# Designing a minibinder against a Xanthomonadales gluconokinase

A protein surface that mixes oily side chains with charged ones and exposed backbone poses a chemical problem: a binder has to cover the nonpolar parts without stranding polar groups that would otherwise bond to water. The site studied here was such a surface, formed by helices and loops of gluconokinase from a Xanthomonadales bacterium.

Target sequence: MNGLAARAHDDAPVIVVMGVSGCGKSTLAKWLAVHFGLTLIEADDHHSAANRAHMAAGLALTDAMREPFVRSLCRAIGSERGGCVVAFSALRRTHRQRLRALGRPLLFLHLDIDRSRAEQQLRARRGHFMPASLVNSQFDALESADGEPDVQILPVDASASELARRAILRIEPFLQQRFDALGGAAP

Starting 68-residue binder: MKKKYTKEEIKKIMKEFMRRGYPIRLTVIVKFLKKRMKKNGLEVIDDEEFYKKVWEEMKKEYKEEKKK

Modelled complex:
């Protein structure tokens, strides 16, 4: 059994910046990864060319179309030796559970944005068009994280720099806990 | 009066973090070290040049340890 040989992976933290398209996941995740010195994983990089074409046509992915994408993403996270920040919508409870099944220390930051602001932010992004029906399908797919103790809500109601500051304040105690255990269990 | 972490204790903590976790920036690890010192009732070392020197020493030692 190589579970002990993979101990670095078992202790390495995973911070997931989640939310609907347009909430600012990728921007915040990039900033956090640089700030903490953690690897950045962009979930959107794990879509097939077919899935990307489907979304570019303004069509929502089915659960069957998402499955290879989620599998590929989980493999990438599971293979990461160090801590990482992951930009991933994680709208479905089953997707959140699959990340938990990796057995890594895990924190979700849910960027909570209203529909009108999400639409505004998506329209401002060049080369990323999303019709209202696709925005609505994102919000319809979002399953409440109420009662999930590893999910913290971060309202998108302020500047990007303030959002980043608030995210850091949530992440620091989580990382500090890992750091405080180092040095052979001695206090 | 208060006990301090020694340089070698700090290097051990830094090496273990790198071994178990992930690349980490010096500014972040110093912040975590100071909080750990305070939490454990130790004298907080507040000397930026000390941390830079210890960090560089740790990196050299860690690199040599990985050459095997």
């Amino acid at each position: 059994m190589n579970g002990l040989a993979a101990r670095a992976h078992d202790d390495a933290p995973v911070i997931v910046v989640m939310g609907v398209s347009g909430c600012g996941k990728s921007t915040l995740a990039k900033w956090l990864a640089v700030h903490f010195g953690l690897t950045l994983i962009e979930a959107d990089d794990h879509h097939s060319a077919a899935n990307r074409a489907h979304m570019a046509a303004g069509l929502a992915l089915t659960d069957a179309m998402r499955e290879p994408f989620v599998r590929s993403l989980c493999r990438a996270i599971g293979s990461e030796r160090g801590g990482c920040v992951v930009a991933f919508s994680a709208l479905r409870r089953t997707h959140r559970q699959r990340l938990r099944a990796l057995g890594r220390p895990l924190l979700f930051l849910h960027l909570d944005i209203d529909r009108s602001r999400a639409e505004q932010q998506l329209r401002a992004r060049r080369g990323h068009f999303m019709p209202a029906s696709l925005v609505n399908s994102q919000f319809d797919a979002l399953e409440s994280a109420d009662g999930e103790p590893d999910v913290q809500i971060l309202p998108v109601d302020a500047s990007a720099s303030e959002l980043a500051r608030r995210a850091i304040l949530r992440i620091e105690p989580f990382l500090q806990q890992r750091f405080d255990a180092l040095g052979g269990a001695a206090p | 009066m208060k006990k301090k972490y020694t340089k070698e204790e700090i290097k051990k903590i830094m090496k273990e973090f790198m071994r178990r976790g992930y690349p980490i920036r010096l500014t972040v690890i110093v912040k975590f070290l100071k909080k750990r010192m305070k939490k454990n009732g130790l004298e907080v070392i507040d000397d930026e040049e000390f941390y830079k020197k210890v960090w560089e020493e740790m990196k050299k030692e860690y690199k040599e340890e990985k050459k095997k």

All structures and outcomes below were computed, so they are plausible predictions that no experiment has checked. Each variant carried one or more swaps in the binder and was compared with the current lead, the best design up to that point.

## 1. R19F/L33D

Binder Arg19, in the first helix, only grazed target Ala8, while Leu33, in the second helix, packed against target Phe179. The binder bearing R19F/L33D was predicted to engage the target less tightly than the starting design, and was set aside.

It had no reliable bound structure. A carboxylate is a poor partner for a phenyl ring, which makes Asp33 a suspect, but the two swaps were not separated.

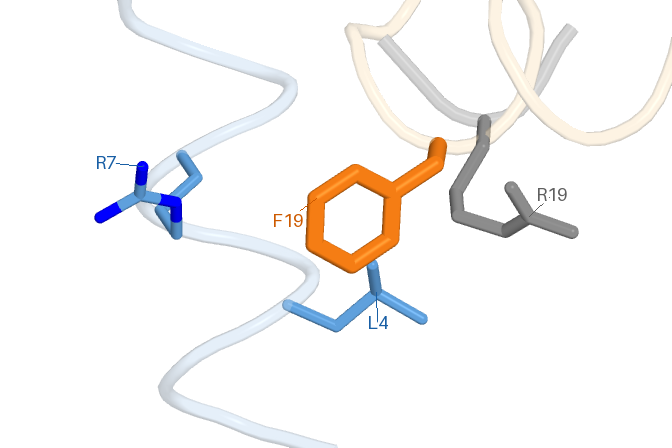
R19F near target Leu4 and Arg7, with the old side chain gray, the new one orange and target residues blue. Throughout, dashed lines are the polar contacts of just the one model drawn; the text goes by what most predictions agree on, which may be fewer bonds.

## 2. Y22K

Binder Tyr22, in the loop between the first two helices, rested on target Pro13. The predicted effect of Y22K on binding was negative, and the starting design remained the current lead.

The variant could not be placed on the target with confidence. Aromatic rings stack well against proline, and a flexible, charged lysine probably could not supply the same flat surface.

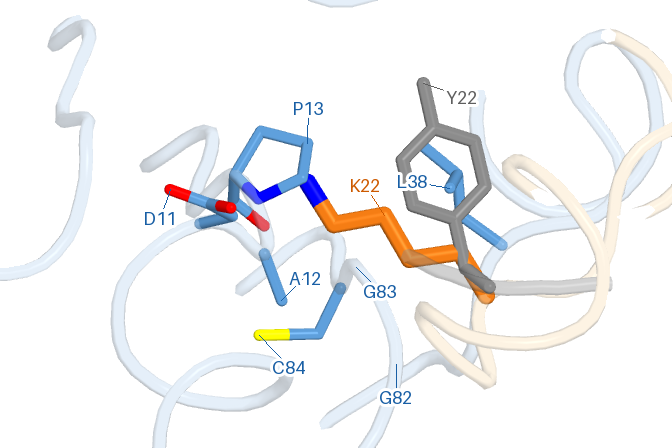
Y22K laid onto the earlier design's pose, near target Asp11, Pro13 and Leu38.

## 3. E16P/L33A

Binder Glu16, in the first helix, leaned on target Leu182, and Leu33 met target Phe179. Under E16P/L33A, the computed affinity moved downward, so neither swap was kept.

No dependable binding mode emerged. Proline interrupts a helix's backbone hydrogen bonds, and alanine offers Phe179 much less surface than leucine. Either could have been responsible.

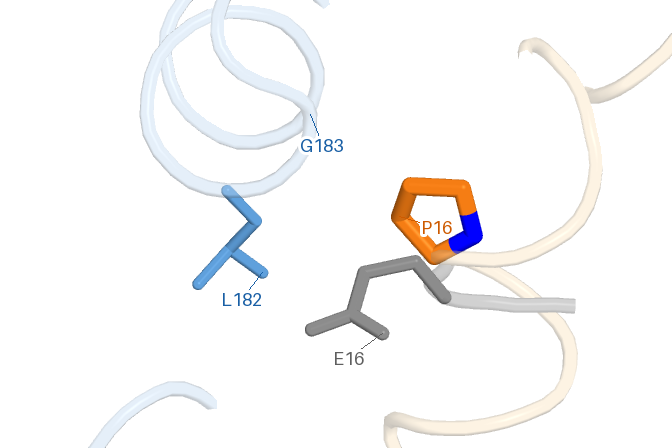
E16P beside target Leu182 and Gly183.

## 4. Y22W/F32K

Binder Tyr22 lay on target Pro13. Phe32, in the second helix, packed against target Leu175, Gln176 and Phe179, with a backbone hydrogen bond to Gln176. The binder bearing Y22W/F32K was expected to hold the target less tightly than the current lead, and was dropped.

Its placement was uncertain. Lysine may have brought charge into a largely nonpolar patch, or tryptophan may have been too bulky for the loop.

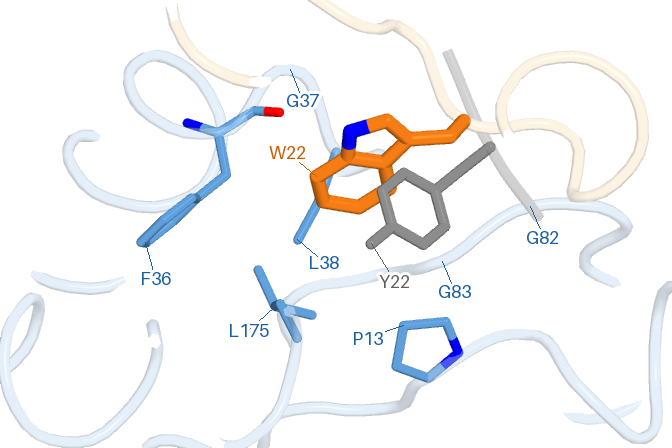
Y22W laid onto the earlier design's pose, near target Pro13, Phe36, Leu38 and Leu175.

## 5. K35R

Binder Lys35, in the second helix, lay against target Gln176. The modelled effect of K35R on binding was positive, and this variant became the current lead.

Arg35 kept that contact and added a salt bridge to target Glu172. Packing against Glu172 also passed from binder Lys31 to Phe32. Arginine's longer reach and broad guanidinium group probably allowed a pairing with the carboxylate that lysine had missed.

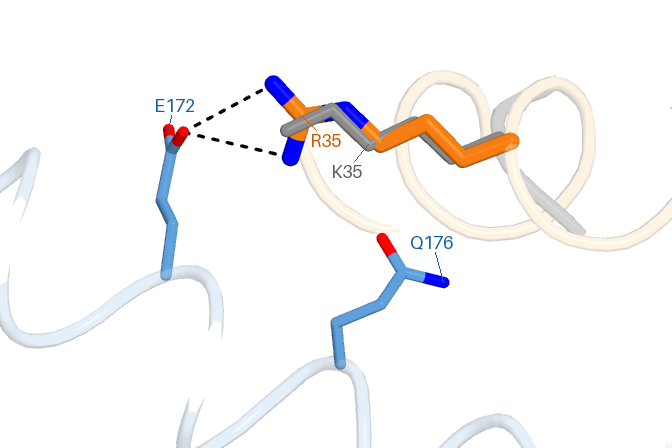
K35R with target Glu172 and Gln176.

## 6. F32L/R36Q

Binder Phe32 now touched target Glu172, Leu175, Gln176 and Phe179. A helical turn away, Arg36 packed on target Phe179 and Asp180 and hydrogen-bonded to their backbone and that of Leu182. Under F32L/R36Q, the predicted affinity moved upward, and both swaps were carried forward.

Leu32 kept the old contacts except Glu172, which binder Lys31 picked up again. Gln36 retained the packing and backbone bond to Phe179 and hydrogen-bonded to Asp180, while binder Tyr22 gained a hydrogen bond to target Arg178. Smaller side chains may have let the helix settle better, though neither swap can be credited alone.

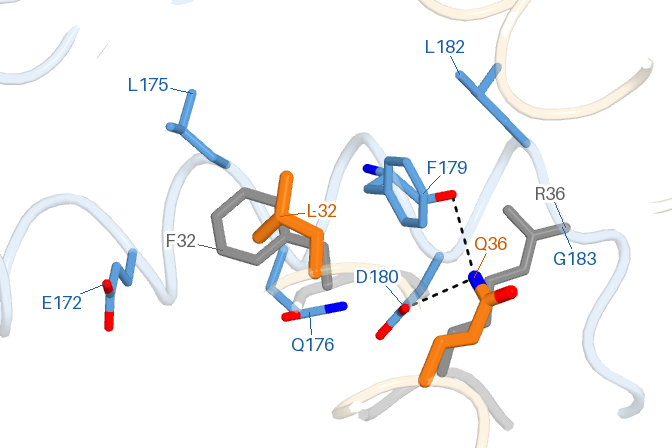
F32L/R36Q facing target Glu172, Leu175, Gln176, Phe179 and Asp180.

## 7. I13K/R25L

Binder Ile13, in the first helix, packed on target Phe179. Arg25, in the loop, hydrogen-bonded to the backbone of target Val34 and His35. The binder bearing I13K/R25L was predicted to engage the target far less tightly than the current lead, and was discarded.

No credible complex was obtained. The pair altered a nonpolar contact and a polar one at once, so this variant could not show which mattered.

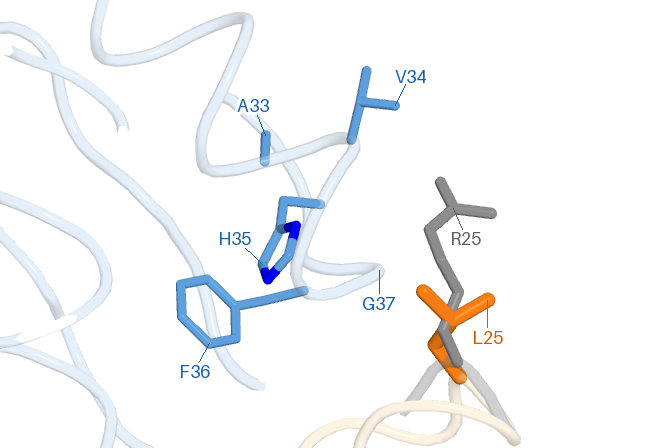
R25L, from the double swap, near target Val34, His35 and Phe36.

## 8. R25L

Here the only swap was at binder Arg25, the residue bonded to the backbone of target Val34 and His35. The computed effect of R25L on binding was strongly negative, and the current lead stood.

Again the binder lacked a convincing position, so R25L was enough for a large loss without I13K. Backbone carbonyls at the end of a helix favor positively charged hydrogen-bond donors, and leucine presumably left them without a partner.

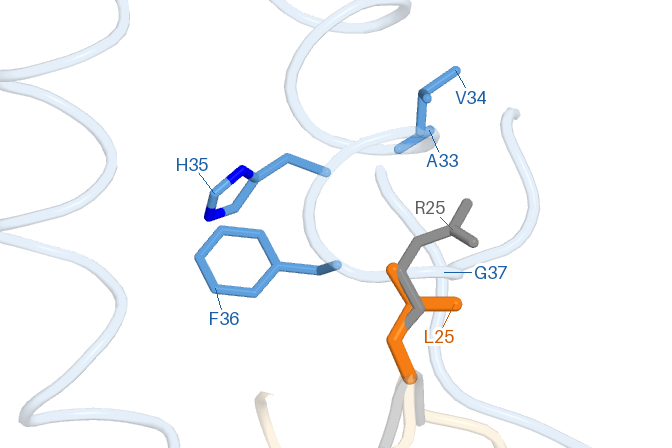
R25L alone, beside target Val34, His35, Phe36 and Gly37.

## 9. G21Q

Binder Gly21, in the loop, formed a backbone-to-backbone hydrogen bond with target Gly83. Under G21Q, the expected affinity fell, and glycine was retained.

Gln21 preserved that bond, but neighboring Tyr22 lost its hydrogen bonds to target Arg178 and the Asp11 backbone, along with its packing on Asp11. Glycine can adopt backbone angles that strain other residues, so the swap may have reshaped the loop enough to displace the tyrosine.

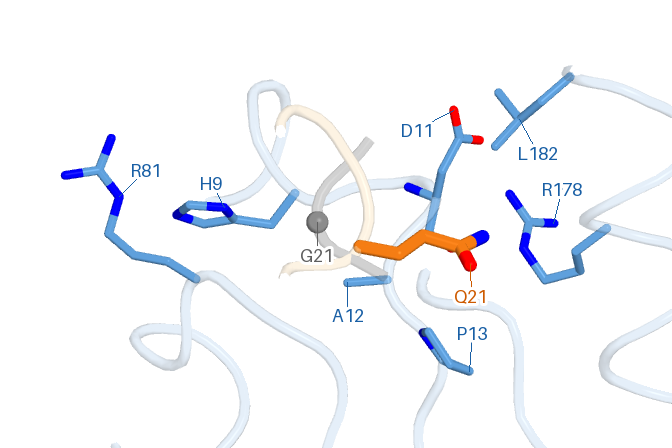
G21Q near target Asp11, Pro13, Arg81 and Arg178.

## 10. L32A/N40W

Binder Leu32 sat against target Leu175, Gln176 and Phe179, whereas Asn40, later in the same helix, merely brushed target Ala185. The binder bearing L32A/N40W was modelled as binding far less tightly than the current lead, and went no further.

Its bound arrangement was unresolved. Alanine would probably leave a gap in the nonpolar patch, although a penalty from the bulky tryptophan could not be excluded.

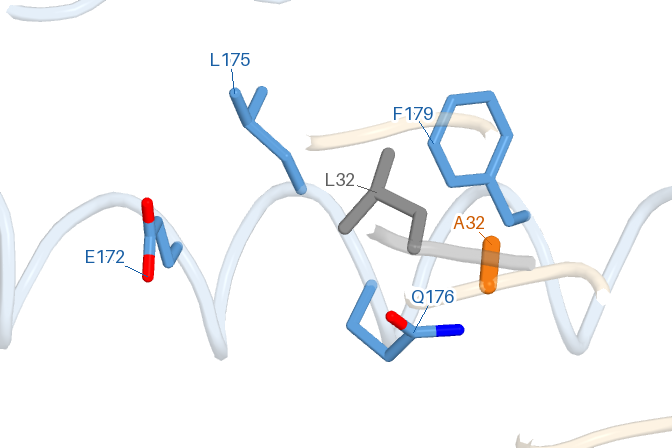
L32A opposite target Glu172, Leu175, Gln176 and Phe179.

## 11. P23N/K59L

Binder Pro23, in the loop, packed on target Pro13 and Leu38. Lys59, in the third helix, had no lasting contact with the target. The predicted effect of P23N/K59L on binding was positive, making this the current lead.

Asn23 only skimmed target Gly37 and Leu38, Leu59 stayed clear of the interface, and binder Leu32 lost its packing on target Leu175. These contacts did not explain the gain.

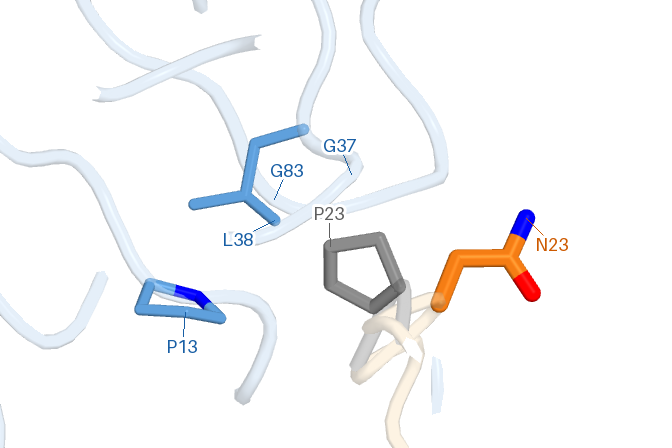
P23N near target Pro13, Gly37, Leu38 and Gly83.

## 12. I13K/K68Q

Binder Ile13 packed on target Phe179 and Gly183, while the terminal Lys68 made no persistent contact. Under I13K/K68Q, the computed affinity rose, and both swaps joined the current lead.

Lys13 only lightly touched target Phe179, Leu182 and Gly183, and Gln68 stayed off the target. Binder Leu32 regained target Leu175, which may have helped. The swaps were not separated, but lysine was evidently tolerated at position 13, consistent with R25L having caused the loss in variant 7.

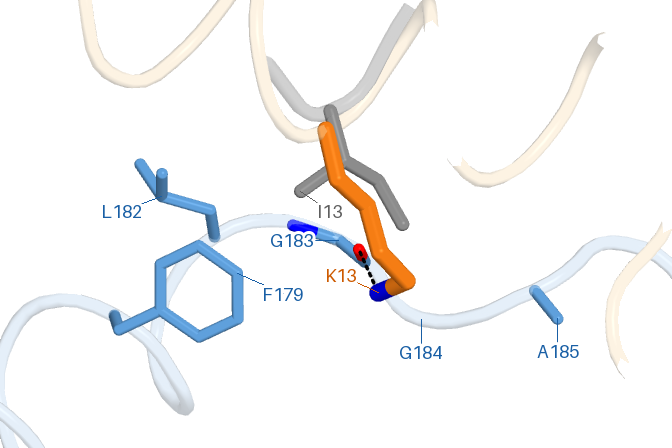
I13K beside target Phe179, Leu182 and Gly183.

## 13. V28L

Binder Val28, early in the second helix, packed on target Phe36. The binder bearing V28L was predicted to grip the target less tightly than the current lead, so valine stayed.

Leu28 still met Phe36, and new packing appeared between binder Arg25 and target His35 and between binder Ile29 and target Phe179. However, Arg25 lost its backbone bond to Phe36, and binder Tyr22 and Lys31 lost their packing on target Asp11 and Glu172, respectively. The larger side chain may have nudged the binder out of register.

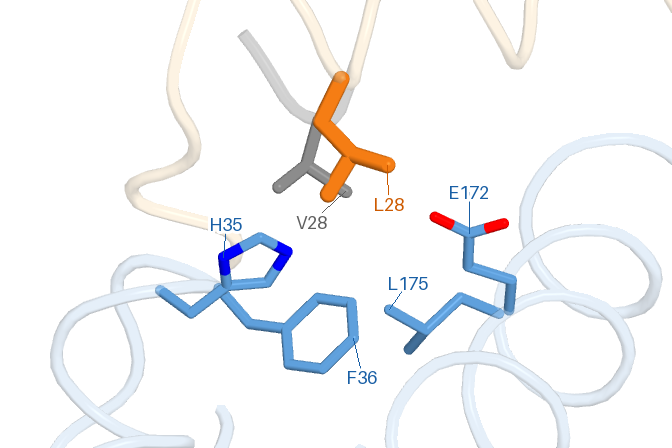
V28L with target His35, Phe36, Glu172 and Leu175.

## 14. I29M

Binder Ile29, in the second helix, made only glancing contact with target Phe179. The expected effect of I29M on binding was positive, and the variant took over as the current lead.

Met29 was just as marginal a contact, but its surroundings shifted. Binder Lys13, Phe17 and Arg25 gained packing on target Phe179, Arg178 and Phe36, respectively, while Arg25 gave up its bond to the His35 backbone. The benefit was probably indirect, with flexible methionine letting nearby residues seat more closely.

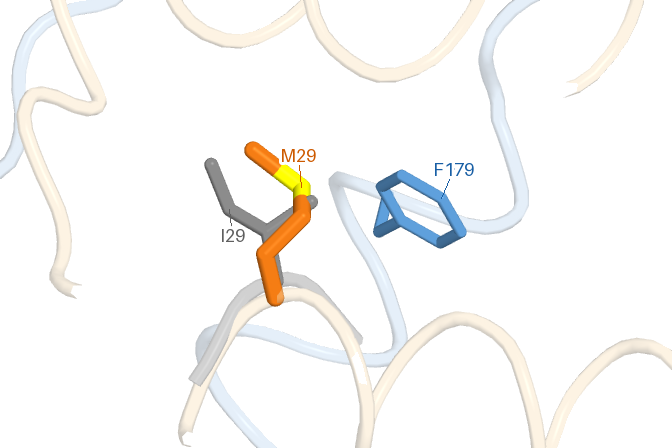
I29M next to target Phe179.

## 15. N23P/V28I

Binder Asn23 skimmed target Phe36, Gly37 and Leu38, and Val28 packed on Phe36. Under N23P/V28I, the modelled affinity moved downward, leaving the current lead unchanged.

Pro23 additionally brushed target Gly82 and Gly83, and Ile28 reached target His35 as well as Phe36. The wider contacts did not account for the loss. It was consistent with the earlier gain when proline left position 23 and the earlier loss when position 28 grew, so either swap could have contributed.

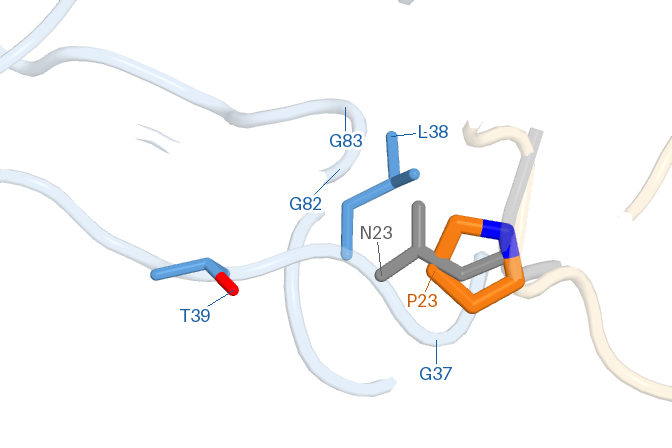
N23P near target Gly37, Leu38, Gly82 and Gly83.

## 16. R25P

Binder Arg25 hydrogen-bonded to the target Val34 backbone, shared a backbone-to-backbone bond with target Phe36, and packed on Phe36 and Gly37. The binder bearing R25P was predicted to engage the target less tightly than the current lead, and was not kept.

Pro25 retained only the packing on Phe36, while binder Tyr22 picked up target Ala12. Like leucine, proline has no side-chain donor, and it also lacks a backbone NH. Lost hydrogen bonds were the likely cost, though they did not explain why leucine had fared worse in an earlier background.

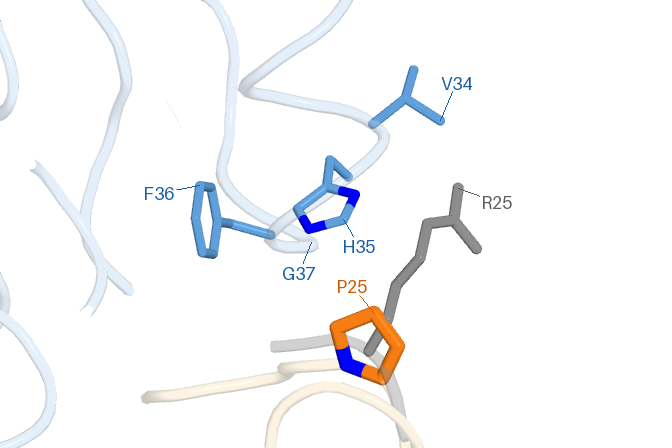
R25P with target Val34, His35, Phe36 and Gly37.

## 17. K13V/L32M

Binder Lys13 packed on target Phe179. Leu32 contacted target Leu175, Gln176 and Phe179, with a backbone hydrogen bond to Gln176. The computed effect of K13V/L32M on binding was strongly negative, and both swaps were rejected.

Val13 and Met32 kept those same contacts. Elsewhere, binder Glu16, Phe17 and Arg25 lost packing on target Leu182, Arg178 and Phe36, respectively. Binder Tyr22 and Arg25 regained hydrogen bonds to target Arg178 and the His35 backbone, and binder Tyr5 reached target Pro187. This mixed exchange did not explain so large a drop or single out either swap.

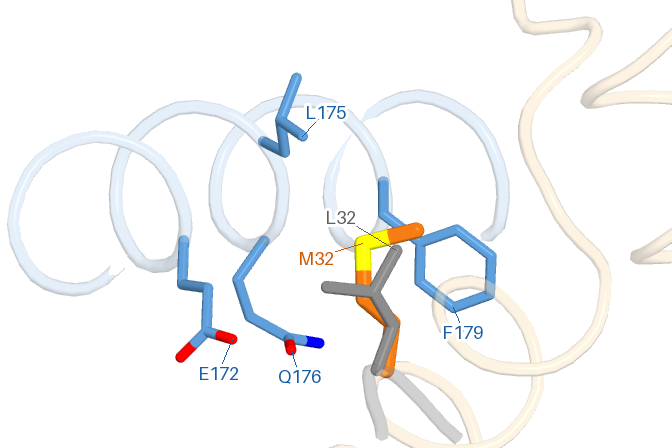
L32M facing target Glu172, Leu175, Gln176 and Phe179.

## The resulting design and what the site favors

The best design overall was variant 14, carrying I13K/P23N/I29M/F32L/K35R/R36Q/K59L/K68Q. It was predicted to bind far better than the starting design, with a confidently modelled interface.

Final binder sequence: MKKKYTKEEIKKKMKEFMRRGYNIRLTVMVKLLKRQMKKNGLEVIDDEEFYKKVWEEMLKEYKEEKKQ

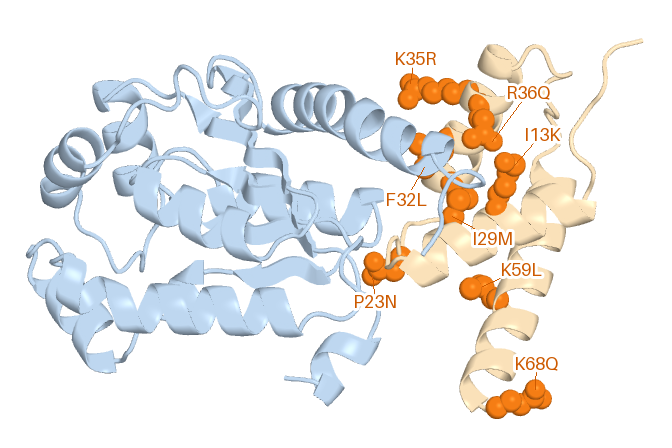
The whole final complex, with the target pale blue, the binder pale orange and side chains that differ from the start as orange spheres.

The predictions favored a nonpolar center around target Phe179 and Leu175, covered by binder Phe17, Leu32 and Leu33, with Lys13 and Gln36 also lying against Phe179. Methionine was preferred to isoleucine at nearby position 29. Variants that put charge or alanine at position 32 or 33 all lost predicted affinity, though always alongside another swap.

Around that center, the models favored polar partners for the target's acidic residues. Binder Lys31 and Arg35 paired with Glu172, Gln36 and Lys39 with Asp180, and Arg20 with Asp11. The clearest evidence was for arginine over lysine at position 35.

In and beside the binder's loop, the predictions favored glycine at position 21, tyrosine at 22 against target Pro13, arginine at 25 to bond with the target backbone around Val34, and a compact valine at 28 against target Phe36. On this computed evidence, the changes to avoid were adding a side chain at 21, trading the ring at 22 for lysine, removing the hydrogen-bond donors at 25 and adding bulk at 28.